# Antibody variants against an anti-sigma factor antagonist

The target is an anti-sigma factor antagonist from Pseudomonadota.

Target sequence: MNALSIGQTRAGNVCIVTLTGRIDSTSASDVMAELTRLISSGEKSILVDLGAVLYLTSAAFRALLVATNEAERRAAKLALCNLAGHVRELFEMGGLLDVFAIHNSRDEALKQLAGPHA

Starting antibody Fv: VH: EVQLLESGGGLVQPGGSLRLSCAASGFTFSSYNMSWVRQAPGKGLEWVSSIMKDGSRTYYADSVKGRFTISRDNSKNTLYLQMNSLRAEDTAVYYCARHAKRRNSWDGYMDVWGQGTTVTVSS VL: QAVLTQPASLSASPGASASLTCTLRSGIDVDLDFIYWYQQKPGSPPQYLLRYFSDSNKQQGSGVPSRFSGSKDASANAGILLISGLQSEDEADYYCMILNQYAYVFGGGTKLTVL

In silico complex, binder last:
Amino acid sequence: MNALSIGQTRAGNVCIVTLTGRIDSTSASDVMAELTRLISSGEKSILVDLGAVLYLTSAAFRALLVATNEAERRAAKLALCNLAGHVRELFEMGGLLDVFAIHNSRDEALKQLAGPHA
Amino acid sequence: EVQLLESGGGLVQPGGSLRLSCAASGFTFSSYNMSWVRQAPGKGLEWVSSIMKDGSRTYYADSVKGRFTISRDNSKNTLYLQMNSLRAEDTAVYYCARHAKRRNSWDGYMDVWGQGTTVTVSS
Amino acid sequence: QAVLTQPASLSASPGASASLTCTLRSGIDVDLDFIYWYQQKPGSPPQYLLRYFSDSNKQQGSGVPSRFSGSKDASANAGILLISGLQSEDEADYYCMILNQYAYVFGGGTKLTVL
């Protein structure tokens, strides 16, 4: 329950990555590697669901930021959802709420990610 | 006008305790994360502690962890720092600082600072 | 090794430019951090100047003149505060700050002298 689990599902053209448990500096590198791999494999819409994250470090913020930059470089979209409570406050402390596309729910995120690409 | 006013500094012996207060005015205090930052004489800035707007989370520098306790009373618009087991190296001006807040939420930098209150720890 | 390293002092002439560096220690990548900058004049509290992540993600503090700007030198692993058109009132101490593992960390500060 405390170790990080990385799940992957799909809704239409959106690859949904579900993070469950604790993201420490070791497992943050696993998150970064998985997201980068998905982007490199050609995924154009990626949603990271943080609703089951129990704990994260500044390394987790950095991993998500690296993935966001890689997505931008590859003309892909990466969004986050279900930031709530203490996890959202940690993003606030880091100044990172404005860096990411953040949605309150998976459903809201999927609507925005499924929209037309201009 | 947005203002922060620290008080409670003074001279204290090593091992002693002191409680700092920071009175906030001109803004909705309960909507903002807050920090304490200190500056030893002739030295640079050192972050001490932060507290989230609802008081649910607190963070401390390693140098003060276990000795200092940050707290807030949103009904009194006041931030506190309880300092126990004081050491000579805690001698500094202590600033109260407000973190910025935006509608879609940037909260990382400290946009309003008080004038500071001086703590001297000396035998 | 200090998390952030700033030169202790820097001098520049009025009307010139000053480039203040903030070097992150090995293992912390400047390209992955917001770099925050503060100014402090003698006898006064610090004042927020600006933050810089990238040209598309930066923010100037309220009332801070546009002659203050941020950038990064990735090859030096450093954030940079540029002050152009130096004025005598720019003489101050300048601090950089980052978030490192849930702790805000300041650099040691640079005393800028305008002469």

Every structure here, and every gain or loss in binding, is computed rather than measured.

## CDR-L1 and its partner loops

Under L:L32V and L:N57K, predicted binding to the target is far better than for the starting design. (H: and L: mark the binder's heavy and light chains, target residues have no prefix, and each chain is numbered sequentially.) In CDR-L1, the leucine only grazes R62 and L65, whereas the shorter valine settles against F61 and R62 on the same helix. In CDR-L2, the asparagine hardly reaches D98 and V99, but the longer lysine lies against D98 and hydrogen-bonds to its backbone. L:F53 also gains contact with L96, and L:Q101 bonds to the backbone of L56. This comparison cannot divide the credit, and both replacements enter the baseline, the best design so far.

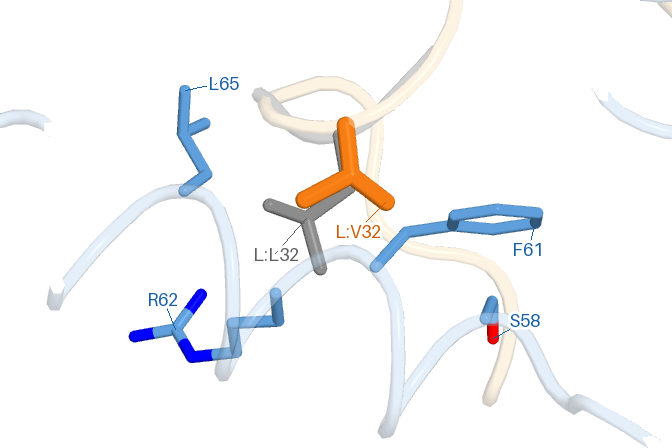
L:L32V near target S58, F61, R62 and L65, with the old binder laid onto the new pose, the old side chain gray, the new one orange and target residues blue. The close-ups each come from a single predicted structure, whose polar contacts are dashed; a bond that most other predictions lack is treated as absent in the text.

The calculations indicate that H:W106Y, L:V32L and L:D33K together favor complex formation. The CDR-H3 tryptophan rests on E92 and M93, while the tyrosine keeps to E92 and adds a backbone hydrogen bond there. The restored L:L32 touches F61, and L:K33 brushes G94 where the aspartate had no lasting partner. The pose shifts: H:M52 and H:R57 leave E89, H:R57 forms a salt bridge with E92 while approaching the like-charged R88, and H:N104 gains a backbone hydrogen bond to R88. The benefit may come from this new seating as a whole. All three replacements are carried forward.

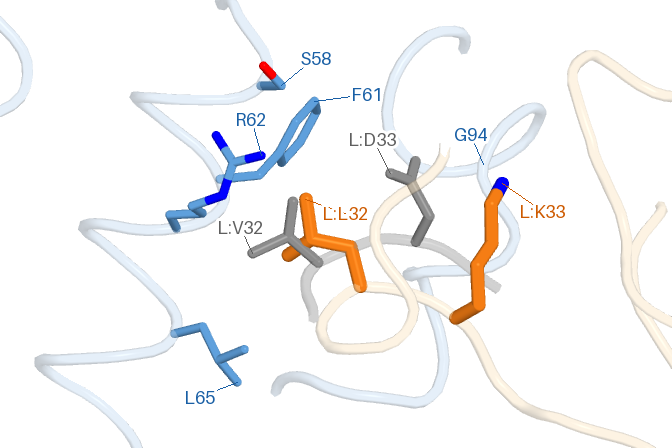
L:V32L and L:D33K with target S58, F61, R62, L65 and G94.

## CDR-L2 and CDR-L3, facing E72 and M93

Scoring L:K57N with L:Y102N suggests much poorer binding. In the baseline, L:K57 pairs its charge with E72 and lies against V99, while asparagine loses the bridge and only skims D98 and V99. L:Y102 covers E92 and M93 and shares a main-chain hydrogen bond with M93, of which its smaller replacement keeps only the packing on M93. Either loss could matter, and the baseline stays.

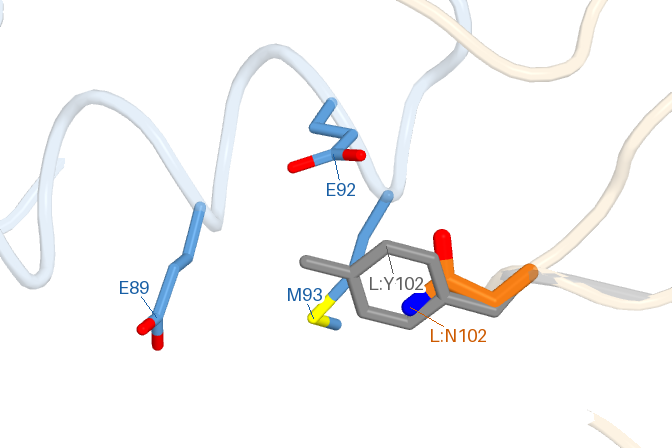
L:Y102N with target E89, E92 and M93.

If the binder undergoes L:K33Y and L:Q101W, the complex is expected to form far less readily. The tyrosine gives up the lysine's charge and its faint touch on G94. The tryptophan keeps the glutamine's main-chain bond to M93 and adds packing on L90 and M93, but L:L32 comes off F61 and L:Y102 off E92. The added hydrophobic contact apparently cannot pay for these losses, and the candidate is set aside.

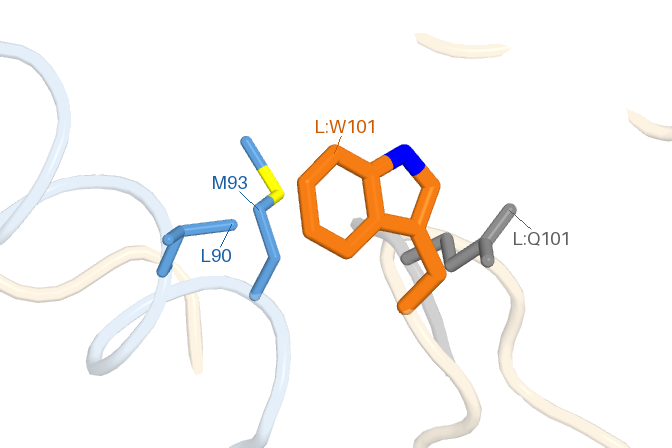
L:Q101W with target L90 and M93.

Were the binder to take on L:K57G alone, the predicted result would be a loss of binding. Glycine has no side chain to reach E72 or V99. The pose shifts, with H:R57 trading E92 for E89 and H:N104 releasing R88. I read the lysine as an anchor whose charge and length help position even the heavy chain, and it remains in the baseline.

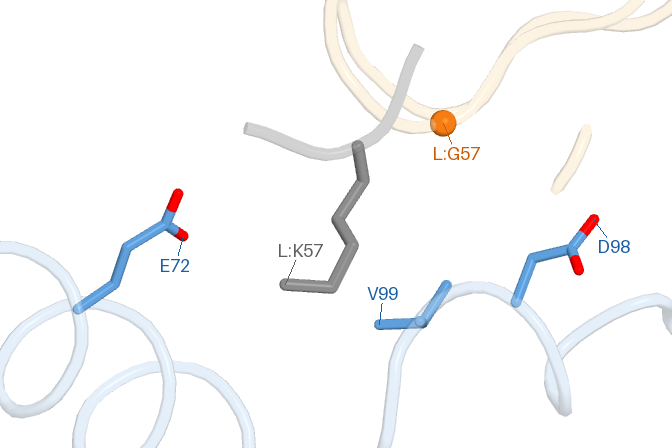
L:K57G with target E72, D98 and V99.

## The heavy chain along R88, E92 and D98

The thing to know about H:R102Y with H:N104I is that the pair weakens the modelled interaction. Tyrosine can lean on D98 but cannot reproduce the arginine's salt bridge. Isoleucine preserves the backbone hydrogen bond that H:N104 makes to R88. The lost charge pair is thus the likelier cause, although neither replacement is tested alone, and neither is kept.

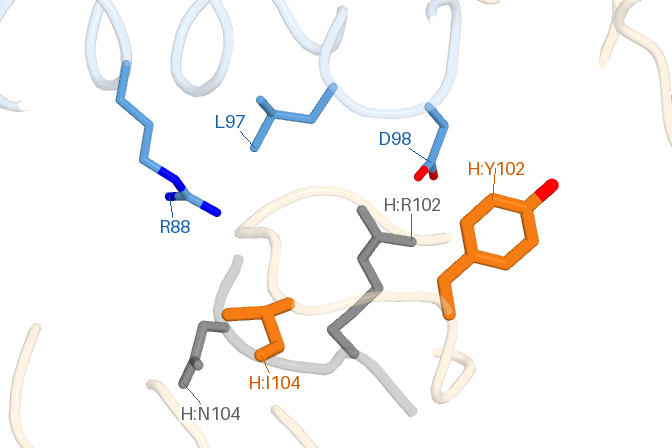
H:N104I and H:R102Y with target R88, L97 and D98.

Under H:R102Q, L:L32I and L:R51K, computed binding is far worse. In the baseline, D98 forms salt bridges with H:R102 and the framework residue L:R51. Glutamine scarcely reaches it, and lysine, though still positive, finds no stable contact. The isoleucine extends the leucine's contact on F61 to S58 and R62, but the CDR-H3 backbone bonds to R88 and E92 disappear. Stripping D98 of its arginines plausibly accounts for much of the drop, and the baseline holds.

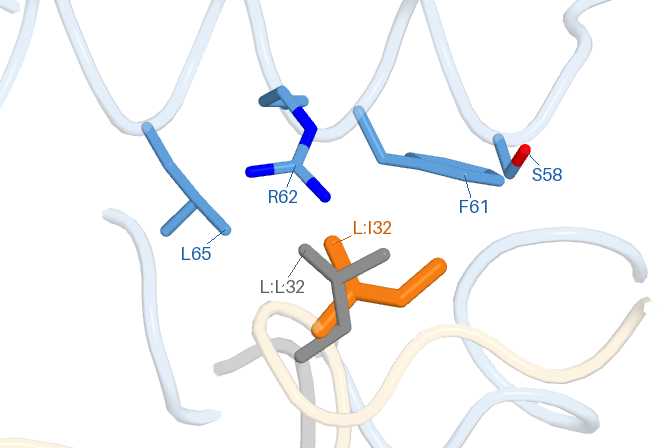
L:L32I with target S58, F61, R62 and L65.

The calculations indicate that H:R57K, H:S105T and L:L32N strongly disfavor complex formation. Beforehand, H:R57 bridges to E92, H:S105 sits loosely by R88, E92 and L97, and L:L32 rests on F61. This candidate cannot be placed reliably on the target, so there are no new contacts to explain the result. A polar asparagine may suit the F61 ring poorly, but that is conjecture. None of the three is retained.

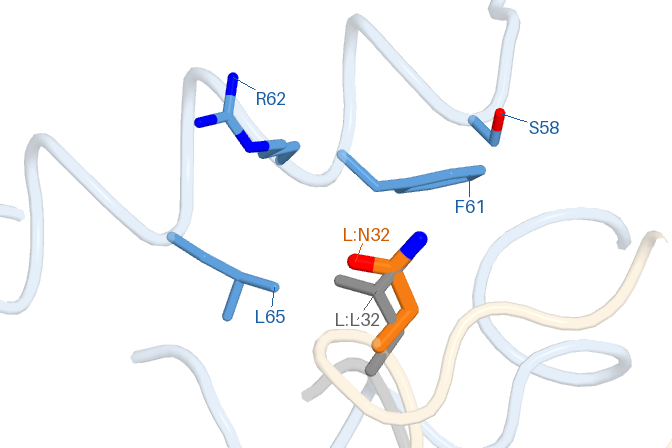
L:L32N with target S58, F61, R62 and L65.

## The glutamates and the surface around M93

Scoring L:S56Q with L:Y102R suggests much poorer binding. The serine hydrogen-bonds to E72, which the longer glutamine merely grazes. The arginine forms salt bridges with E89 and E92 and still touches M93, but lacks the tyrosine's main-chain bond to it. CDR-H3 also loses its backbone bonds to R88 and E92. New charge pairs seem a poor trade for these closely fitted hydrogen bonds, and the candidate is dropped.

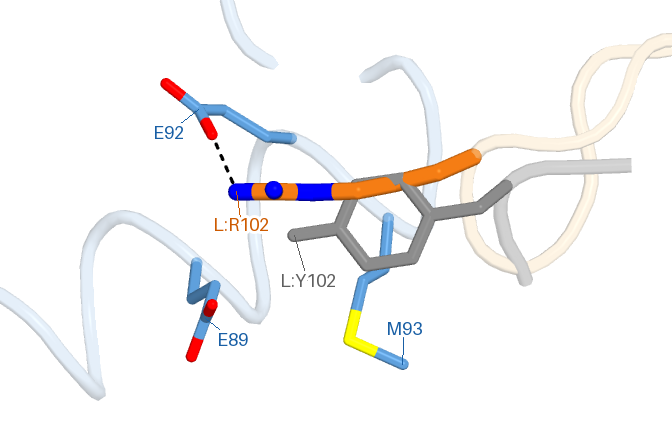
L:Y102R with target E89, E92 and M93.

If the binder undergoes L:K57D, its complex is predicted to form far less readily. The lysine's contacts with E72 and V99 vanish, and the antibody adopts a different pose, with the aspartate against T57 and hydrogen-bonded to S58. Repulsion from E72 would explain why reversing the charge costs more than removing it with glycine. The baseline keeps its lysine.

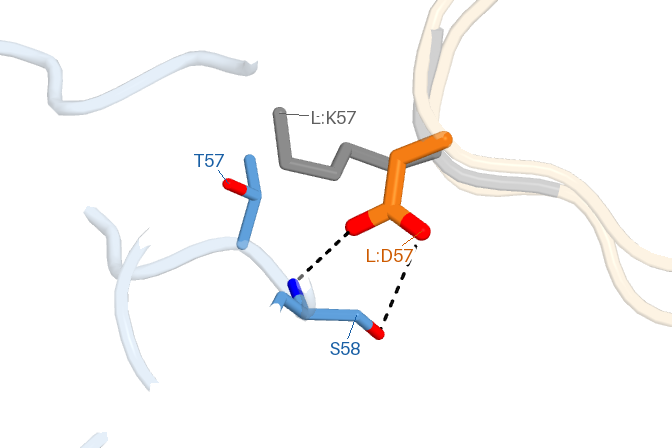
L:K57D with target T57 and S58, the old binder laid onto the new pose.

Were the binder to take on H:R57E, H:Y106W and L:L99Y, the expected result would be weaker binding. The glutamate cannot pair with E92 as the arginine does, and it disengages from the target. The tryptophan only skims E92, without the tyrosine's backbone bond. L:Y99 does sit on G95, where the leucine lay loosely along E92 to G95, but H:D107 loses its own contact there. The loosened hold on E92 is a reasonable suspect, and the baseline is unchanged.

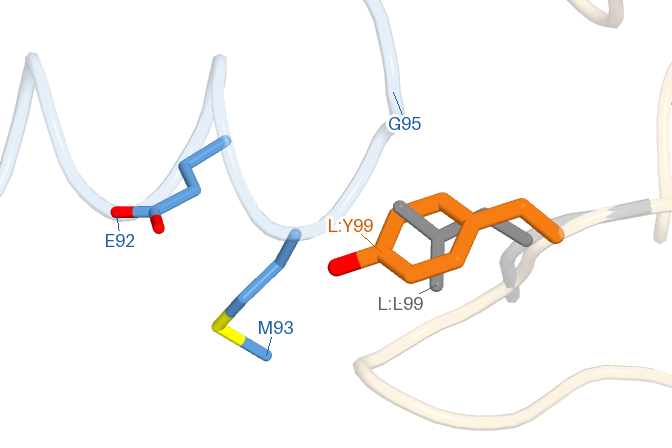
L:L99Y with target E92, M93 and G95.

The thing to know about H:S105N with L:Y102W is that together they greatly weaken the predicted interaction. The asparagine loses the serine's already marginal contacts with R88, E92 and L97. The tryptophan spreads beyond E92 and M93 onto E89, yet the main-chain bond to M93 is again missing. A larger ring may keep the loop from seating closely, although the effects of the two replacements cannot be separated. Neither goes forward.

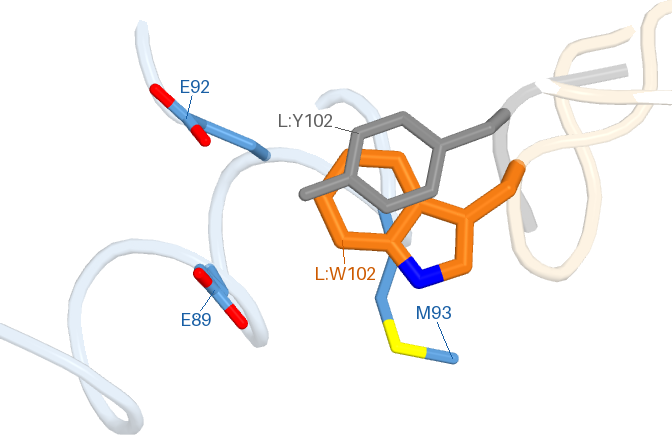
L:Y102W with target E89, E92 and M93.

Under H:D107Y and L:Y102N, modelled binding is far worse. H:D107 rests on G95 close to the like-charged D98, while the tyrosine instead lies against E92, and H:Y106 loses its backbone bond to that residue. L:N102 retains only a trace of the contacts that L:Y102 makes with E92 and M93. Any relief from charge repulsion appears to be outweighed, and the baseline stands.

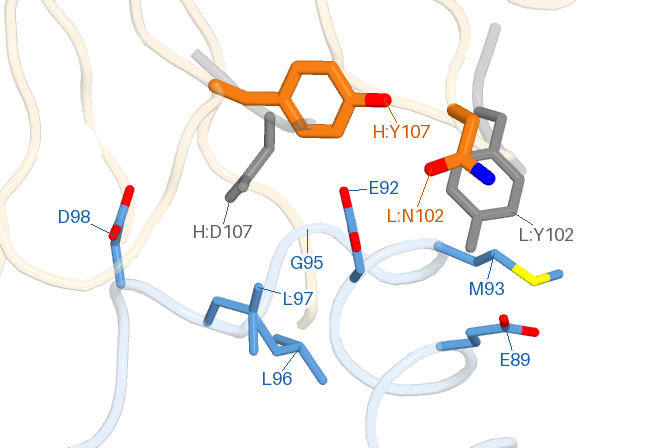
H:D107Y and L:Y102N with target E89, E92, M93 and G95 through D98.

## The light chain at the G94 to V99 stretch

The calculations indicate that L:R51L disfavors complex formation. Leucine is short and neutral, so the salt bridge to D98 goes with no contact in its place. CDR-H3 rearranges its contacts too, with H:N104 moving from R88 to L97 and D98, and H:Y106 losing its bond to E92. This single replacement argues that the framework arginine is a working part of the interface, and the arginine stays.

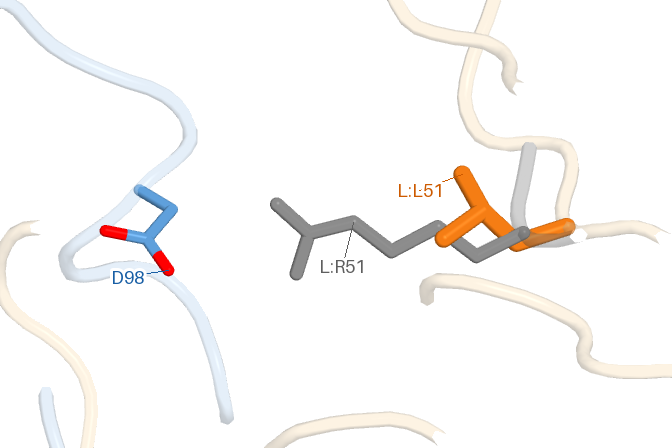
L:R51L with target D98.

Scoring L:K33D, a return to the starting residue, suggests much poorer binding. The lysine only brushes G94 and the aspartate only brushes R62, so direct contacts do not explain the size of the effect. The pose shifts, however, with H:R57 moving from E92 to E89 and H:Y106 losing its backbone bond. The lysine may act at longer range, favoring the baseline pose over this acidic surface. It is retained, and probably contributed to the gain when it first came in.

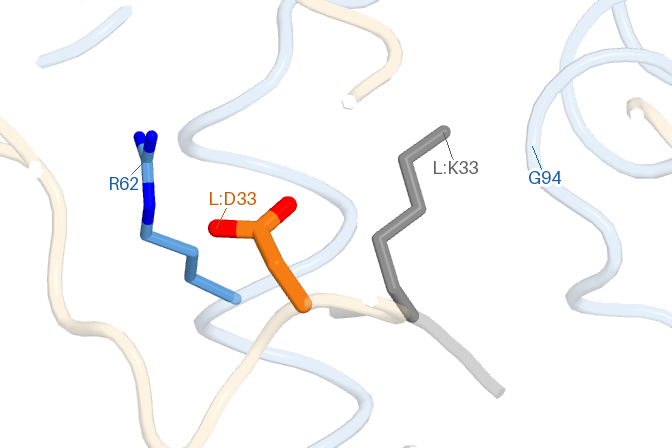
L:K33D with target R62 and G94.

If the binder undergoes L:F34W, the complex is predicted to form more readily. Phenylalanine lies against D98 and V99, but its ring has no hydrogen-bond donor. Tryptophan keeps that packing and, with its indole NH available, adds hydrogen bonds to D98 and the backbone of G95. L:L99 also closes onto M93. The gain likely comes from adding polar contacts while preserving the existing fit, and this candidate becomes the baseline.

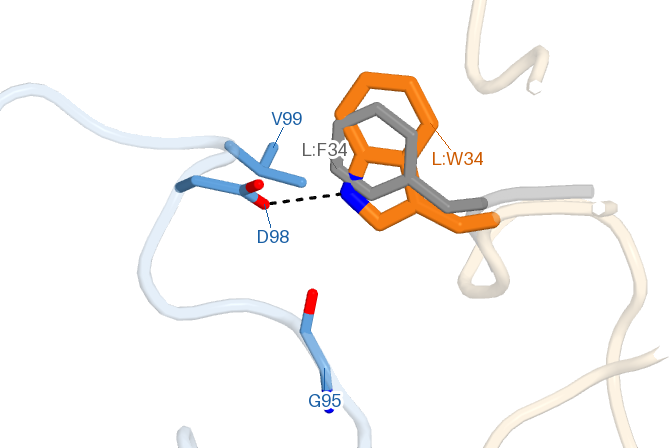
L:F34W with target G95, D98 and V99.

## The whole interface

The best design overall carries H:W106Y, L:D33K, L:F34W and L:N57K. Its predicted binding is far better than that of the start, and its interface is modelled with confidence.

Final antibody Fv: VH: EVQLLESGGGLVQPGGSLRLSCAASGFTFSSYNMSWVRQAPGKGLEWVSSIMKDGSRTYYADSVKGRFTISRDNSKNTLYLQMNSLRAEDTAVYYCARHAKRRNSYDGYMDVWGQGTTVTVSS VL: QAVLTQPASLSASPGASASLTCTLRSGIDVDLKWIYWYQQKPGSPPQYLLRYFSDSKKQQGSGVPSRFSGSKDASANAGILLISGLQSEDEADYYCMILNQYAYVFGGGTKLTVL

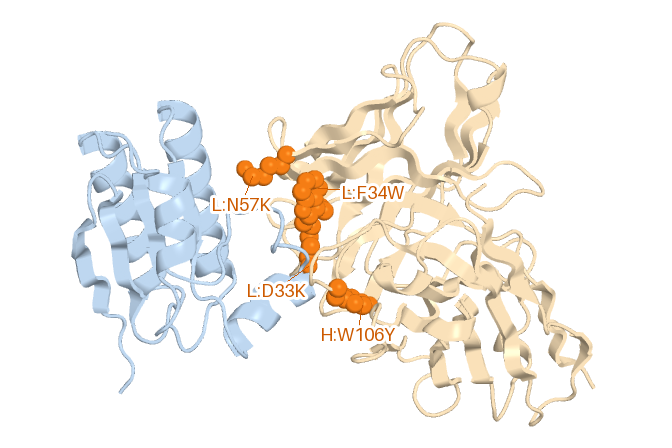
The whole final complex, with the target pale blue, the binder pale orange and the side chains that differ from the start as orange spheres.

The predictions favor long, positive side chains facing the target's acidic residues: L:K57 at E72, L:R51 and H:R102 at D98, and H:R57 at E92. They also favor lysine at L:33, despite its slight contact, and at L:34 a tryptophan that both packs and hydrogen-bonds along G95 to V99. Single replacements support these light-chain preferences, while the heavy-chain ones rest on combined changes.

Around M93, the favored arrangement keeps L:Y102 and its main-chain bond, which every alternative tried there loses, always alongside another replacement. The backbone bonds from H:N104 to R88 and H:Y106 to E92 accompany the preferred pose. Toward the other helix, hydrophobic L:L32 and L:F53 cover F61 and L65, acidic L:D29 and L:D31 pair with R62, and the small, polar L:S56 bonds to E72.

The predictions argue against aspartate at L:33 or L:57, against taking the arginines away from D98, and against adding bulk or salt bridges at the expense of the backbone hydrogen bonds around E92 and M93.